The starting design is an antibody Fv that sits against a helical face of its target, an acylphosphatase from Chloroflexota, and reaches into the neighbouring loops.

Target sequence: MNNNSLLPENKQIHLFIDGRVQEVGFRYFVYDFAQQNGLSGWVRNRSNGQVEVLAEGSTEALTNLLNLVKQGPSSSVVTEIKFEWSDAERRYSQFSMLVTE

Starting design: VH: QVQLEQSGAEVKKPGSSVKVSCKASGPSSGYVILSWVRQAPGQGLEWMGRIVTYLGFQNYAQKFQGRVTFTADKSTATSYMELRSLKSEDTAVYYCARVEFLGDGFSLAVWGLGTTVTVSS VL: DIVMTQSPLSLPVIPGEPASISCRSSQSLLLDDGLTYLDWYLQKPGQSPQLLIYLVSNRASGVPDRFSGSGSGTDFTLTISRVEAEDVGVYYCLQLLQSLRLTFGGGTKLEIK

The predicted pose of the binder on its target:
Amino acid sequence: MNNNSLLPENKQIHLFIDGRVQEVGFRYFVYDFAQQNGLSGWVRNRSNGQVEVLAEGSTEALTNLLNLVKQGPSSSVVTEIKFEWSDAERRYSQFSMLVTE
Amino acid sequence: QVQLEQSGAEVKKPGSSVKVSCKASGPSSGYVILSWVRQAPGQGLEWMGRIVTYLGFQNYAQKFQGRVTFTADKSTATSYMELRSLKSEDTAVYYCARVEFLGDGFSLAVWGLGTTVTVSS
Amino acid sequence: DIVMTQSPLSLPVIPGEPASISCRSSQSLLLDDGLTYLDWYLQKPGQSPQLLIYLVSNRASGVPDRFSGSGSGTDFTLTISRVEAEDVGVYYCLQLLQSLRLTFGGGTKLEIK
Repeated sequence: MNNNSLLPENKQIHLFIDGRVQEVGFRYFVYDFAQQNGLSGWVRNRSNGQVEVLAEGSTEALTNLLNLVKQGPSSSVVTEIKFEWSDAERRYSQFSMLVTE
Repeated sequence: QVQLEQSGAEVKKPGSSVKVSCKASGPSSGYVILSWVRQAPGQGLEWMGRIVTYLGFQNYAQKFQGRVTFTADKSTATSYMELRSLKSEDTAVYYCARVEFLGDGFSLAVWGLGTTVTVSS
Repeated sequence: DIVMTQSPLSLPVIPGEPASISCRSSQSLLLDDGLTYLDWYLQKPGQSPQLLIYLVSNRASGVPDRFSGSGSGTDFTLTISRVEAEDVGVYYCLQLLQSLRLTFGGGTKLEIK
């Protein structure tokens, strides 16, 4: 429910990124974008080789994030992205890099 | 293996500007994160800021905010540091240093040879 | 800014003897990803800095195993088990916890007696 008519709309996107995406700077790539664009949430490596992102912010910023990760950093090869949009949880005050899970 | 080629030494007057270049030689250098670091004579290393060339993001150390601009030309793999309103205290060797990702971290793994900038009247 | 404090400022050593350089940060360098973002660099006379140790204790490619790094939280040590003449130069620690605001330590000059 949007009950804050003076606040920007916040959405959430949850991403799982497949390919040659670990140890190529992908977490830093996402972290840097998030810091520059005021996103909150987190990014982590998955033990299965994926990069996982949960990001909250404006639809515009999140759409730009999605388009950016489809390309990935220059040394990566992105083969598949699974993603889901949802309403923001509004419980992340910053964007963090988390431990591998 | 990537090498960083920096422009030659500069002698400048106070109040002027200097623009130092840093060109990657070797295989494609697409997405590049570069730091600029300076070292005044007899002094330690001072981080000035960094640029993410593909994304166009720049972050400057507080001391240089407003006086320094980092730019990059992705097609020529060349990055630039411009320092304005030069003072004698800006006399230093200016290094570019490329970030490499090691394990899950990152480090300043590749350094240029440095560009000496002398500011004197 | 995270302040990085090195000691000693100057370290004269006899070749073949061990050496130890201390680096202390004003706050923990451990990030939520479980990594501690502390590097060591060597600047030999007349040269650019070069990476020695990353993430506290990992030797960069080509770095001899007489160099080792240790520490956690706010206190870090670079150790050279047997100093050689080629090890002279200035050693710097660097925090990379704040990826948008890196800070170097003040440097430790290692010199041969």

Numbering runs sequentially along each chain. Binder residues carry VH or VL, and all others belong to the target. The structures and outcomes here come from computation, and none has been measured.

CDR-H3 lies over Val24, Gly25 and Tyr28. CDR-H2 meets Phe33 and Gln36, and its VH Arg50 forms a salt bridge with Asp32. CDR-L1 reaches Arg27 and the loop around Met97, while CDR-L3 rests on Tyr28 and Gln35. Each round is compared with the reference, the best design so far.

## Round 1: VH 101

Q: Would isoleucine in place of VH Phe101 be predicted to bind less well than the reference?

A: Yes, less well. The CDR-H3 phenylalanine packs on Val24, Gly25 and Tyr28, whereas isoleucine loses Val24. VH Tyr31 also leaves Pro73, and new polar contacts elsewhere do not compensate. A broad ring probably covers this patch better than a short, branched chain.

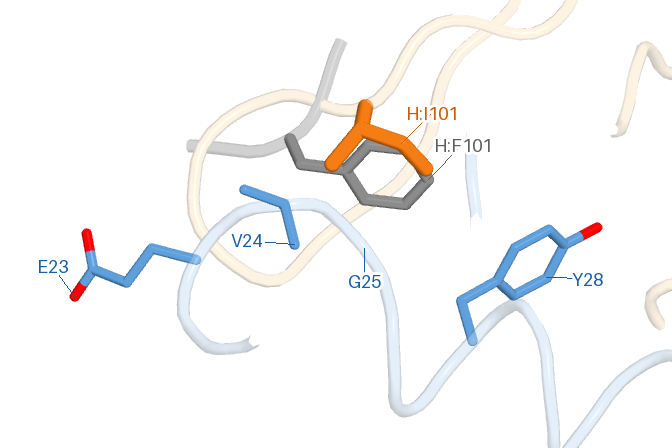
Isoleucine in place of VH Phe101 near Glu23, Val24, Gly25 and Tyr28, with the old side chain gray, the new one orange and the target's residues blue. In every panel, a dashed line is a polar contact in that particular model; the text counts only contacts that most of the models share.

## Round 2: VL 34

Q: May I ask whether phenylalanine in place of VL Gly34 is bad news for predicted binding?

A: Yes, it is bad news. Glycine only grazes Val99, and the ring packs against it, but neighbouring VL Asp33 loses its backbone hydrogen bond with Met97. Glycine may allow CDR-L1 a shape that matters more than the added packing.

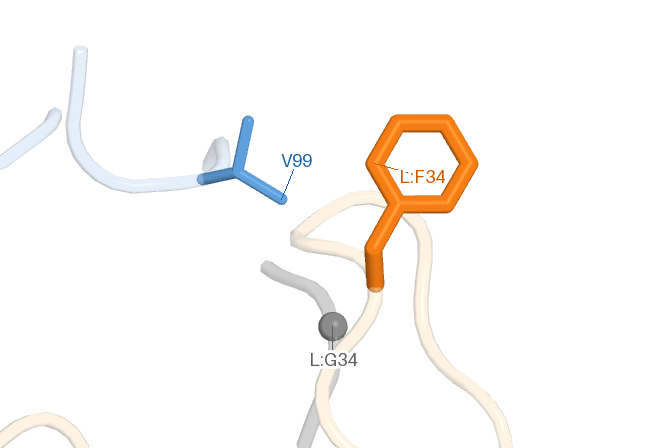
Phenylalanine in place of VL Gly34, beside Val99.

## Round 3: VH 55

Q: Is isoleucine in place of VH Leu55 expected to enhance or reduce affinity?

A: It is expected to do neither. Leucine packs on Leu68 from CDR-H2, and isoleucine hardly reaches it, so this contact seems to contribute little. The reference stays.

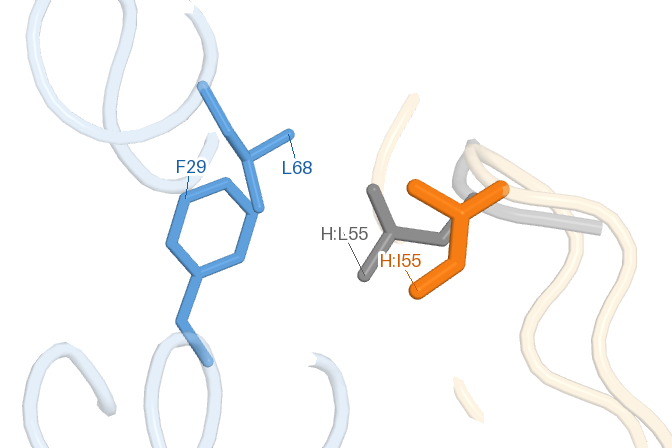
Isoleucine in place of VH Leu55, near Phe29 and Leu68.

## Round 4: VH 57 and 106

Q: True or false: glutamine in place of VH Phe57, with methionine in place of VH Phe106, would boost predicted affinity.

A: True, predicted affinity rises, and this becomes the reference. In CDR-H2, glutamine gives up Phe33, keeps Gln36 and hydrogen-bonds to Asn37, a natural partner for an amide. In CDR-H3, methionine packs on Tyr28 as the ring did. Contacts also shift elsewhere, with VH Tyr31 leaving Pro73 and engaging Phe33. Neither mutation can be credited alone.

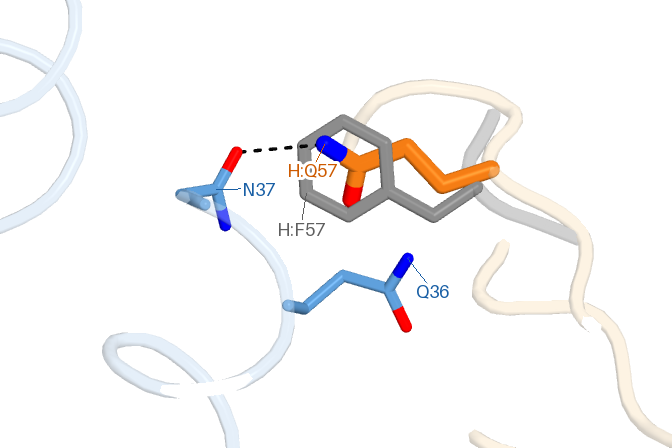
Glutamine in place of VH Phe57 near Gln36 and Asn37, with the old binder laid onto the new pose.

## Round 5: VH 105 and VL 33

Q: With tyrosine in place of VH Gly105 and glycine in place of VL Asp33, would the modelled binding be weaker?

A: Yes, weaker. The CDR-H3 tyrosine skims Gly25 and Tyr28 just as glycine did. In CDR-L1, removing the aspartate side chain keeps the backbone bond with Met97 but costs the Arg27 salt bridge and the packing on Met97 and Leu98. That loss is a plausible cause, although the tyrosine may share the blame.

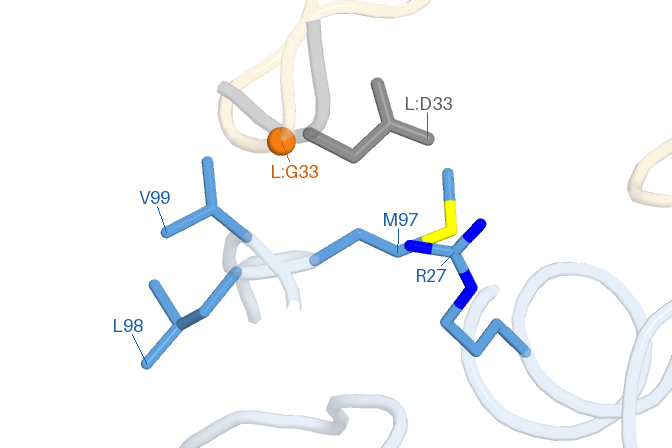
Glycine in place of VL Asp33, near Arg27, Met97, Leu98 and Val99.

## Round 6: VH 106

Q: If you don't mind my asking, is tryptophan in place of VH Met106 bad news for computed binding?

A: Yes, very bad news: the prediction is far worse. Tryptophan still packs on Tyr28 and even adds a hydrogen bond to it. However, VH Tyr31 loses its bond to the Phe33 backbone, and VH Tyr54 loses Phe33 and Asn64. The double ring is probably too bulky for a site that accepts methionine or phenylalanine, and may unseat the other loops.

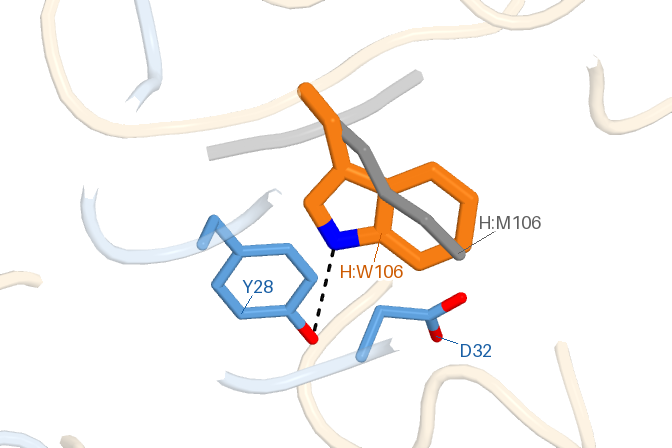
Tryptophan in place of VH Met106, near Tyr28 and Asp32.

## Round 7: VL 96

Q: Should we expect valine in place of VL Leu96 to be affinity-enhancing or affinity-reducing?

A: Enhancing, by the prediction, so valine is carried forward. Both residues hydrogen-bond to Tyr28 through the CDR-L3 backbone. VL Leu97 gains a backbone bond to the target's Tyr31 and VL Asp33 packs on Arg27, while VH Tyr54 loses Phe33 and Asn64. The smaller side chain may help indirectly, by letting the loop settle.

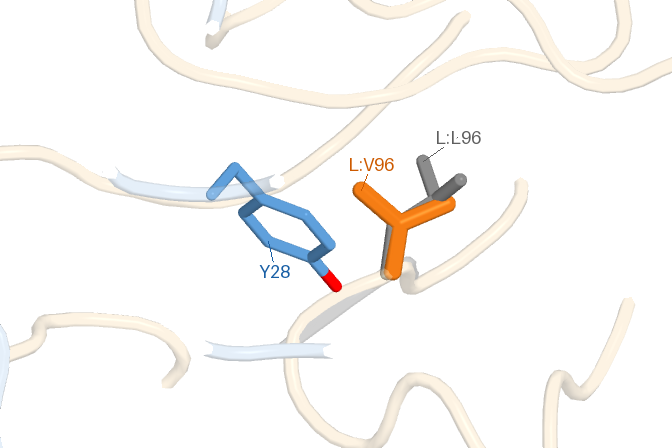
Valine in place of VL Leu96, beside Tyr28.

## Round 8: VH 57 and VL 99

Q: True or false: tyrosine in place of VH Gln57, with alanine in place of VL Ser99, would raise computed affinity.

A: False; computed affinity falls, and the reference stays. Tyrosine retains the Gln36 packing and the Asn37 hydrogen bond, and adds packing on Asn37. In CDR-L3, alanine stays on Tyr28 but lacks the hydroxyl that bonded to Asp32. Either that unreplaced bond or the larger ring could be responsible.

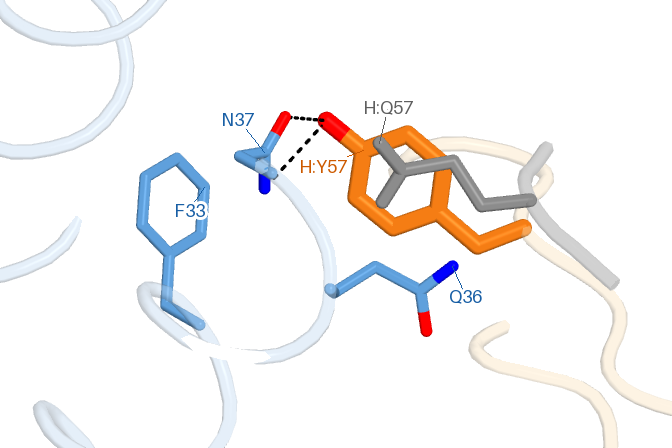
Tyrosine in place of VH Gln57, near Phe33, Gln36 and Asn37.

## Round 9: VH 104 and VL 99

Q: Would glutamate in place of VH Asp104, with proline in place of VL Ser99, be predicted to bind less well?

A: No, it is predicted to bind better and becomes the reference. Glutamate keeps the CDR-H3 salt bridge with Arg27, though not the packing on it. Proline, like alanine, gives up serine's hydrogen bond, but it packs across the target's Tyr28, Tyr31, Asp32 and Gln35. Its compact ring may fit the helix and stiffen CDR-L3, although its share of the gain is unknown.

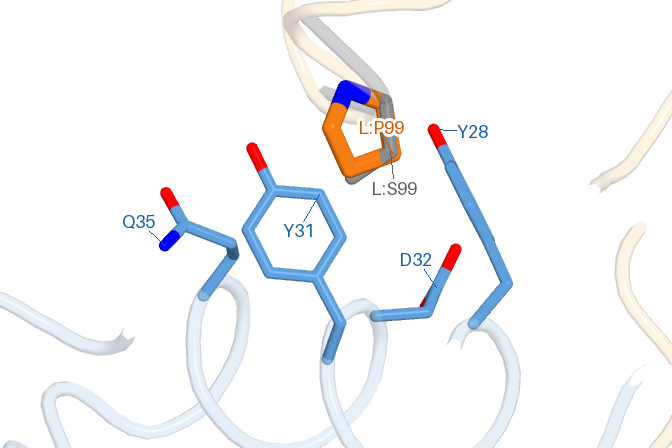
Proline in place of VL Ser99, near the target's Tyr28, Tyr31, Asp32 and Gln35.

## Round 10: VL 97

Q: Might valine in place of VL Leu97 be bad news for modelled binding?

A: No, it is good news, and this is the new reference. Both residues bond to the target's Tyr31 through the CDR-L3 backbone, so the contacts do not explain the gain.

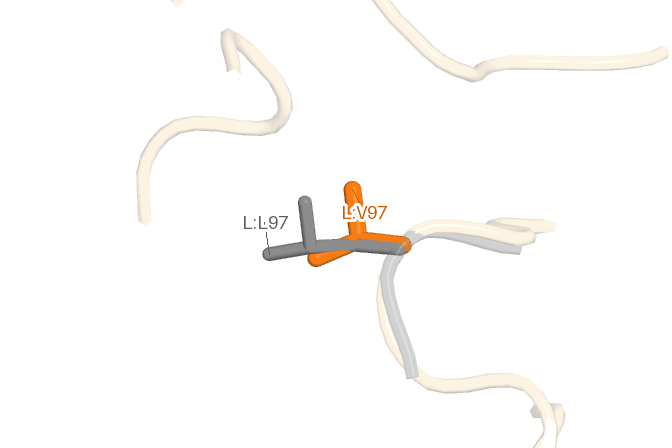
Valine in place of VL Leu97, with no target residue close enough to be drawn.

## Round 11: VH 33

Q: Is valine in place of VH Ile33 expected to strengthen or weaken binding?

A: Neither is expected, and isoleucine stays. Both make only glancing contact with Asp32 from CDR-H1, so the lost methyl group appears dispensable. A new backbone bond from VH Gly30 to Gln71 brings no clear benefit.

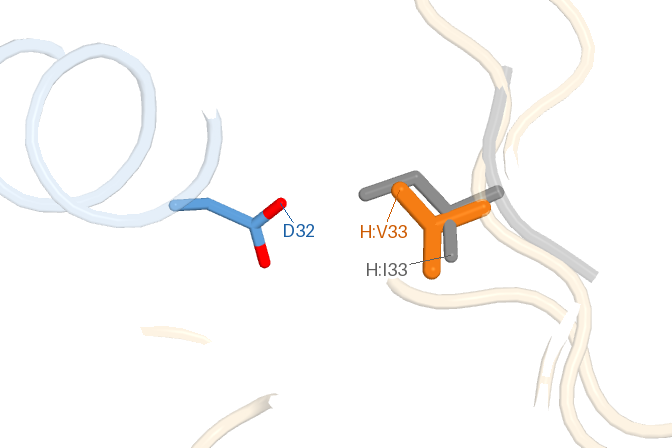
Valine in place of VH Ile33, beside Asp32.

## Round 12: VH 28 and 101

Q: True or false: asparagine in place of VH Ser28, with tyrosine in place of VH Phe101, would boost predicted affinity.

A: False; it stays about level, and neither is kept. In CDR-H1, serine has no lasting contact and asparagine merely brushes Ser74. Tyrosine keeps the ring's packing on Gly25, Tyr28 and Phe29, loses Pro73 and hydrogen-bonds to Asp32. VH Tyr31 meanwhile loses Phe29 and its own bond to Asp32, so gains and losses may cancel.

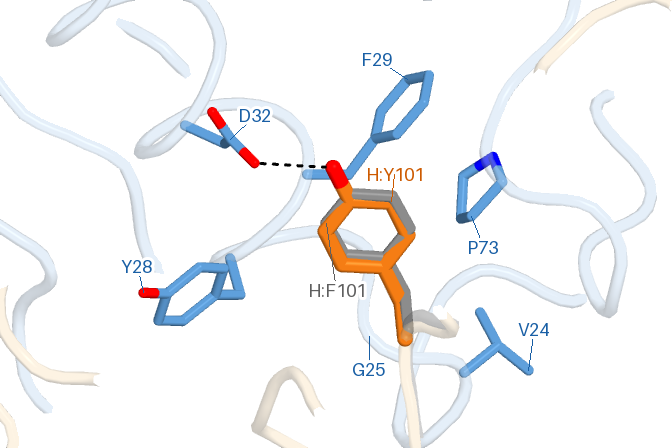
Tyrosine in place of VH Phe101, near Val24, Gly25, Tyr28, Phe29, Asp32 and Pro73.

## Round 13: VH 54 and 57

Q: Would valine in place of VH Tyr54, with alanine in place of VH Gln57, bind less well in the model?

A: No, about as well, and the reference stays. VH Tyr54 packs on Phe33 and Leu68 and bonds to the Asn64 backbone, all of which valine loses. Alanine keeps Gln36 but drops the Asn37 bond. This edge of CDR-H2 seems to matter less than its contacts suggest, which cautions against crediting the Asn37 bond for round 4.

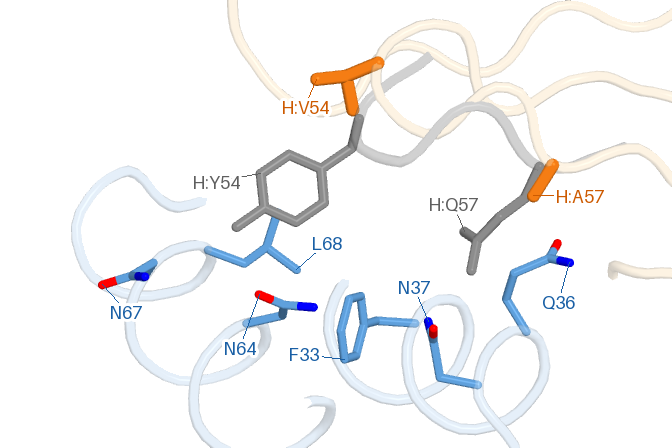
Valine in place of VH Tyr54 and alanine in place of VH Gln57, near Phe33, Gln36, Asn37, Asn64, Asn67 and Leu68.

## Round 14: VH 101

Q: May I ask whether tyrosine in place of VH Phe101, on its own, is bad news for predicted binding?

A: It is neither good nor bad, so phenylalanine remains. Tyrosine preserves the packing on Gly25, Tyr28, Phe29 and Pro73. It again bonds to Asp32 while VH Tyr31 stops doing so, apparently trading one bond for another. Together with round 1, this suggests that the ring matters and the hydroxyl is optional.

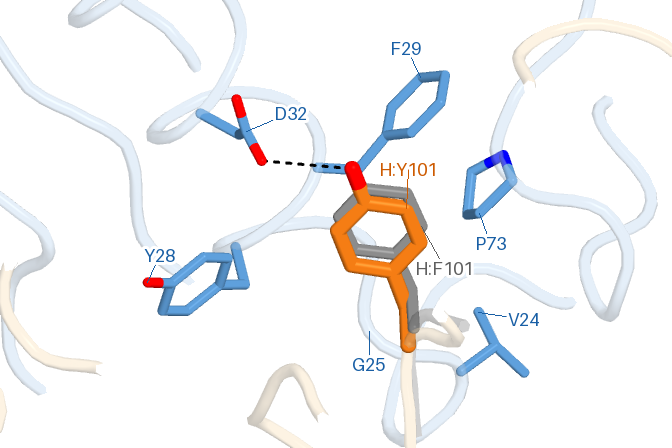
Tyrosine alone in place of VH Phe101, near Val24, Gly25, Tyr28, Phe29, Asp32 and Pro73.

## Round 15: VH 102

Q: Is isoleucine in place of VH Leu102 expected to raise or lower affinity?

A: It is expected to do neither, and leucine stays. Both scarcely touch Gly25, so this CDR-H3 position probably gives the target little chance to tell them apart.

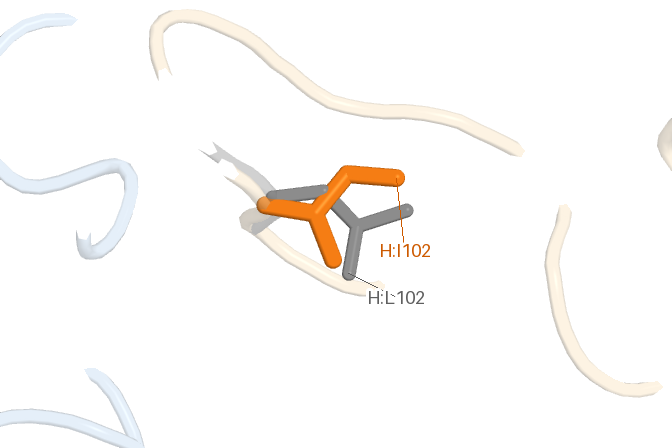
Isoleucine in place of VH Leu102, with no target residue close enough to be drawn.

## Round 16: VL 100

Q: True or false: methionine in place of VL Leu100 would boost modelled affinity.

A: False; modelled affinity holds about level, and the reference is unchanged. Both side chains pack on Gln35 and Gln36 from CDR-L3, and their similar size and nonpolar character probably make them interchangeable here.

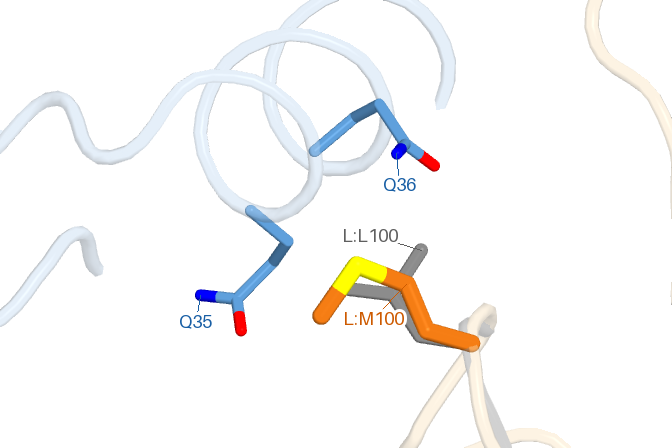
Methionine in place of VL Leu100, near Gln35 and Gln36.

## The resulting design

The best design is the reference from round 10. It carries VH Gln57, Glu104 and Met106, and VL Val96, Val97 and Pro99. It is predicted to bind far better than the start, and its interface is modelled with confidence.

Final design: VH: QVQLEQSGAEVKKPGSSVKVSCKASGPSSGYVILSWVRQAPGQGLEWMGRIVTYLGQQNYAQKFQGRVTFTADKSTATSYMELRSLKSEDTAVYYCARVEFLGEGMSLAVWGLGTTVTVSS VL: DIVMTQSPLSLPVIPGEPASISCRSSQSLLLDDGLTYLDWYLQKPGQSPQLLIYLVSNRASGVPDRFSGSGSGTDFTLTISRVEAEDVGVYYCLQVVQPLRLTFGGGTKLEIK

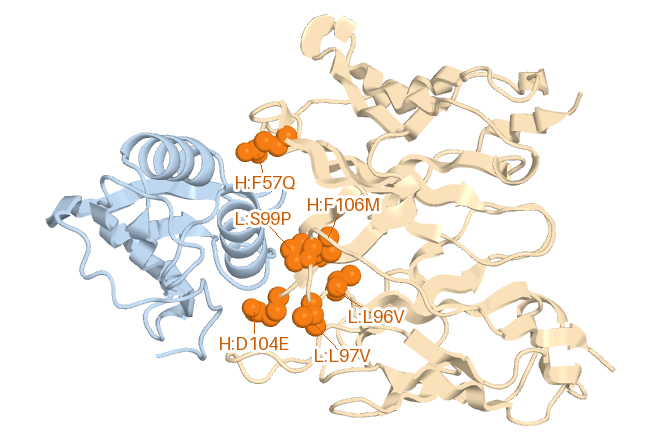
The whole final complex, with the target pale blue, the binder pale orange and the side chains that differ from the start as orange spheres.

## What this target wants

The predictions favor close packing around Tyr28, with an aromatic ring at VH 101 and a nonpolar side chain of moderate size, such as methionine, at VH 106. In CDR-L3 they favor valines at VL 96 and 97, whose backbones bond to the target's Tyr28 and Tyr31. Proline at VL 99 also appears suitable, though it is tested only in a pair.

The favored design meets Arg27 with two acids, VH Glu104 and VL Asp33, and the latter also holds the Met97 loop. VH Arg50 pairs with Asp32 throughout but is never varied. VH 33, 54, 55 and 102 and VL 100 tolerate the substitutions tried, as does VH 57 with glutamine or alanine.

The predictions argue against tryptophan at VH 106 above all, and against isoleucine at VH 101 and phenylalanine at VL 34. Less certainly, they discourage stripping the side chain from VL Asp33. An added contact alone is a poor guide, since it can come at the expense of others.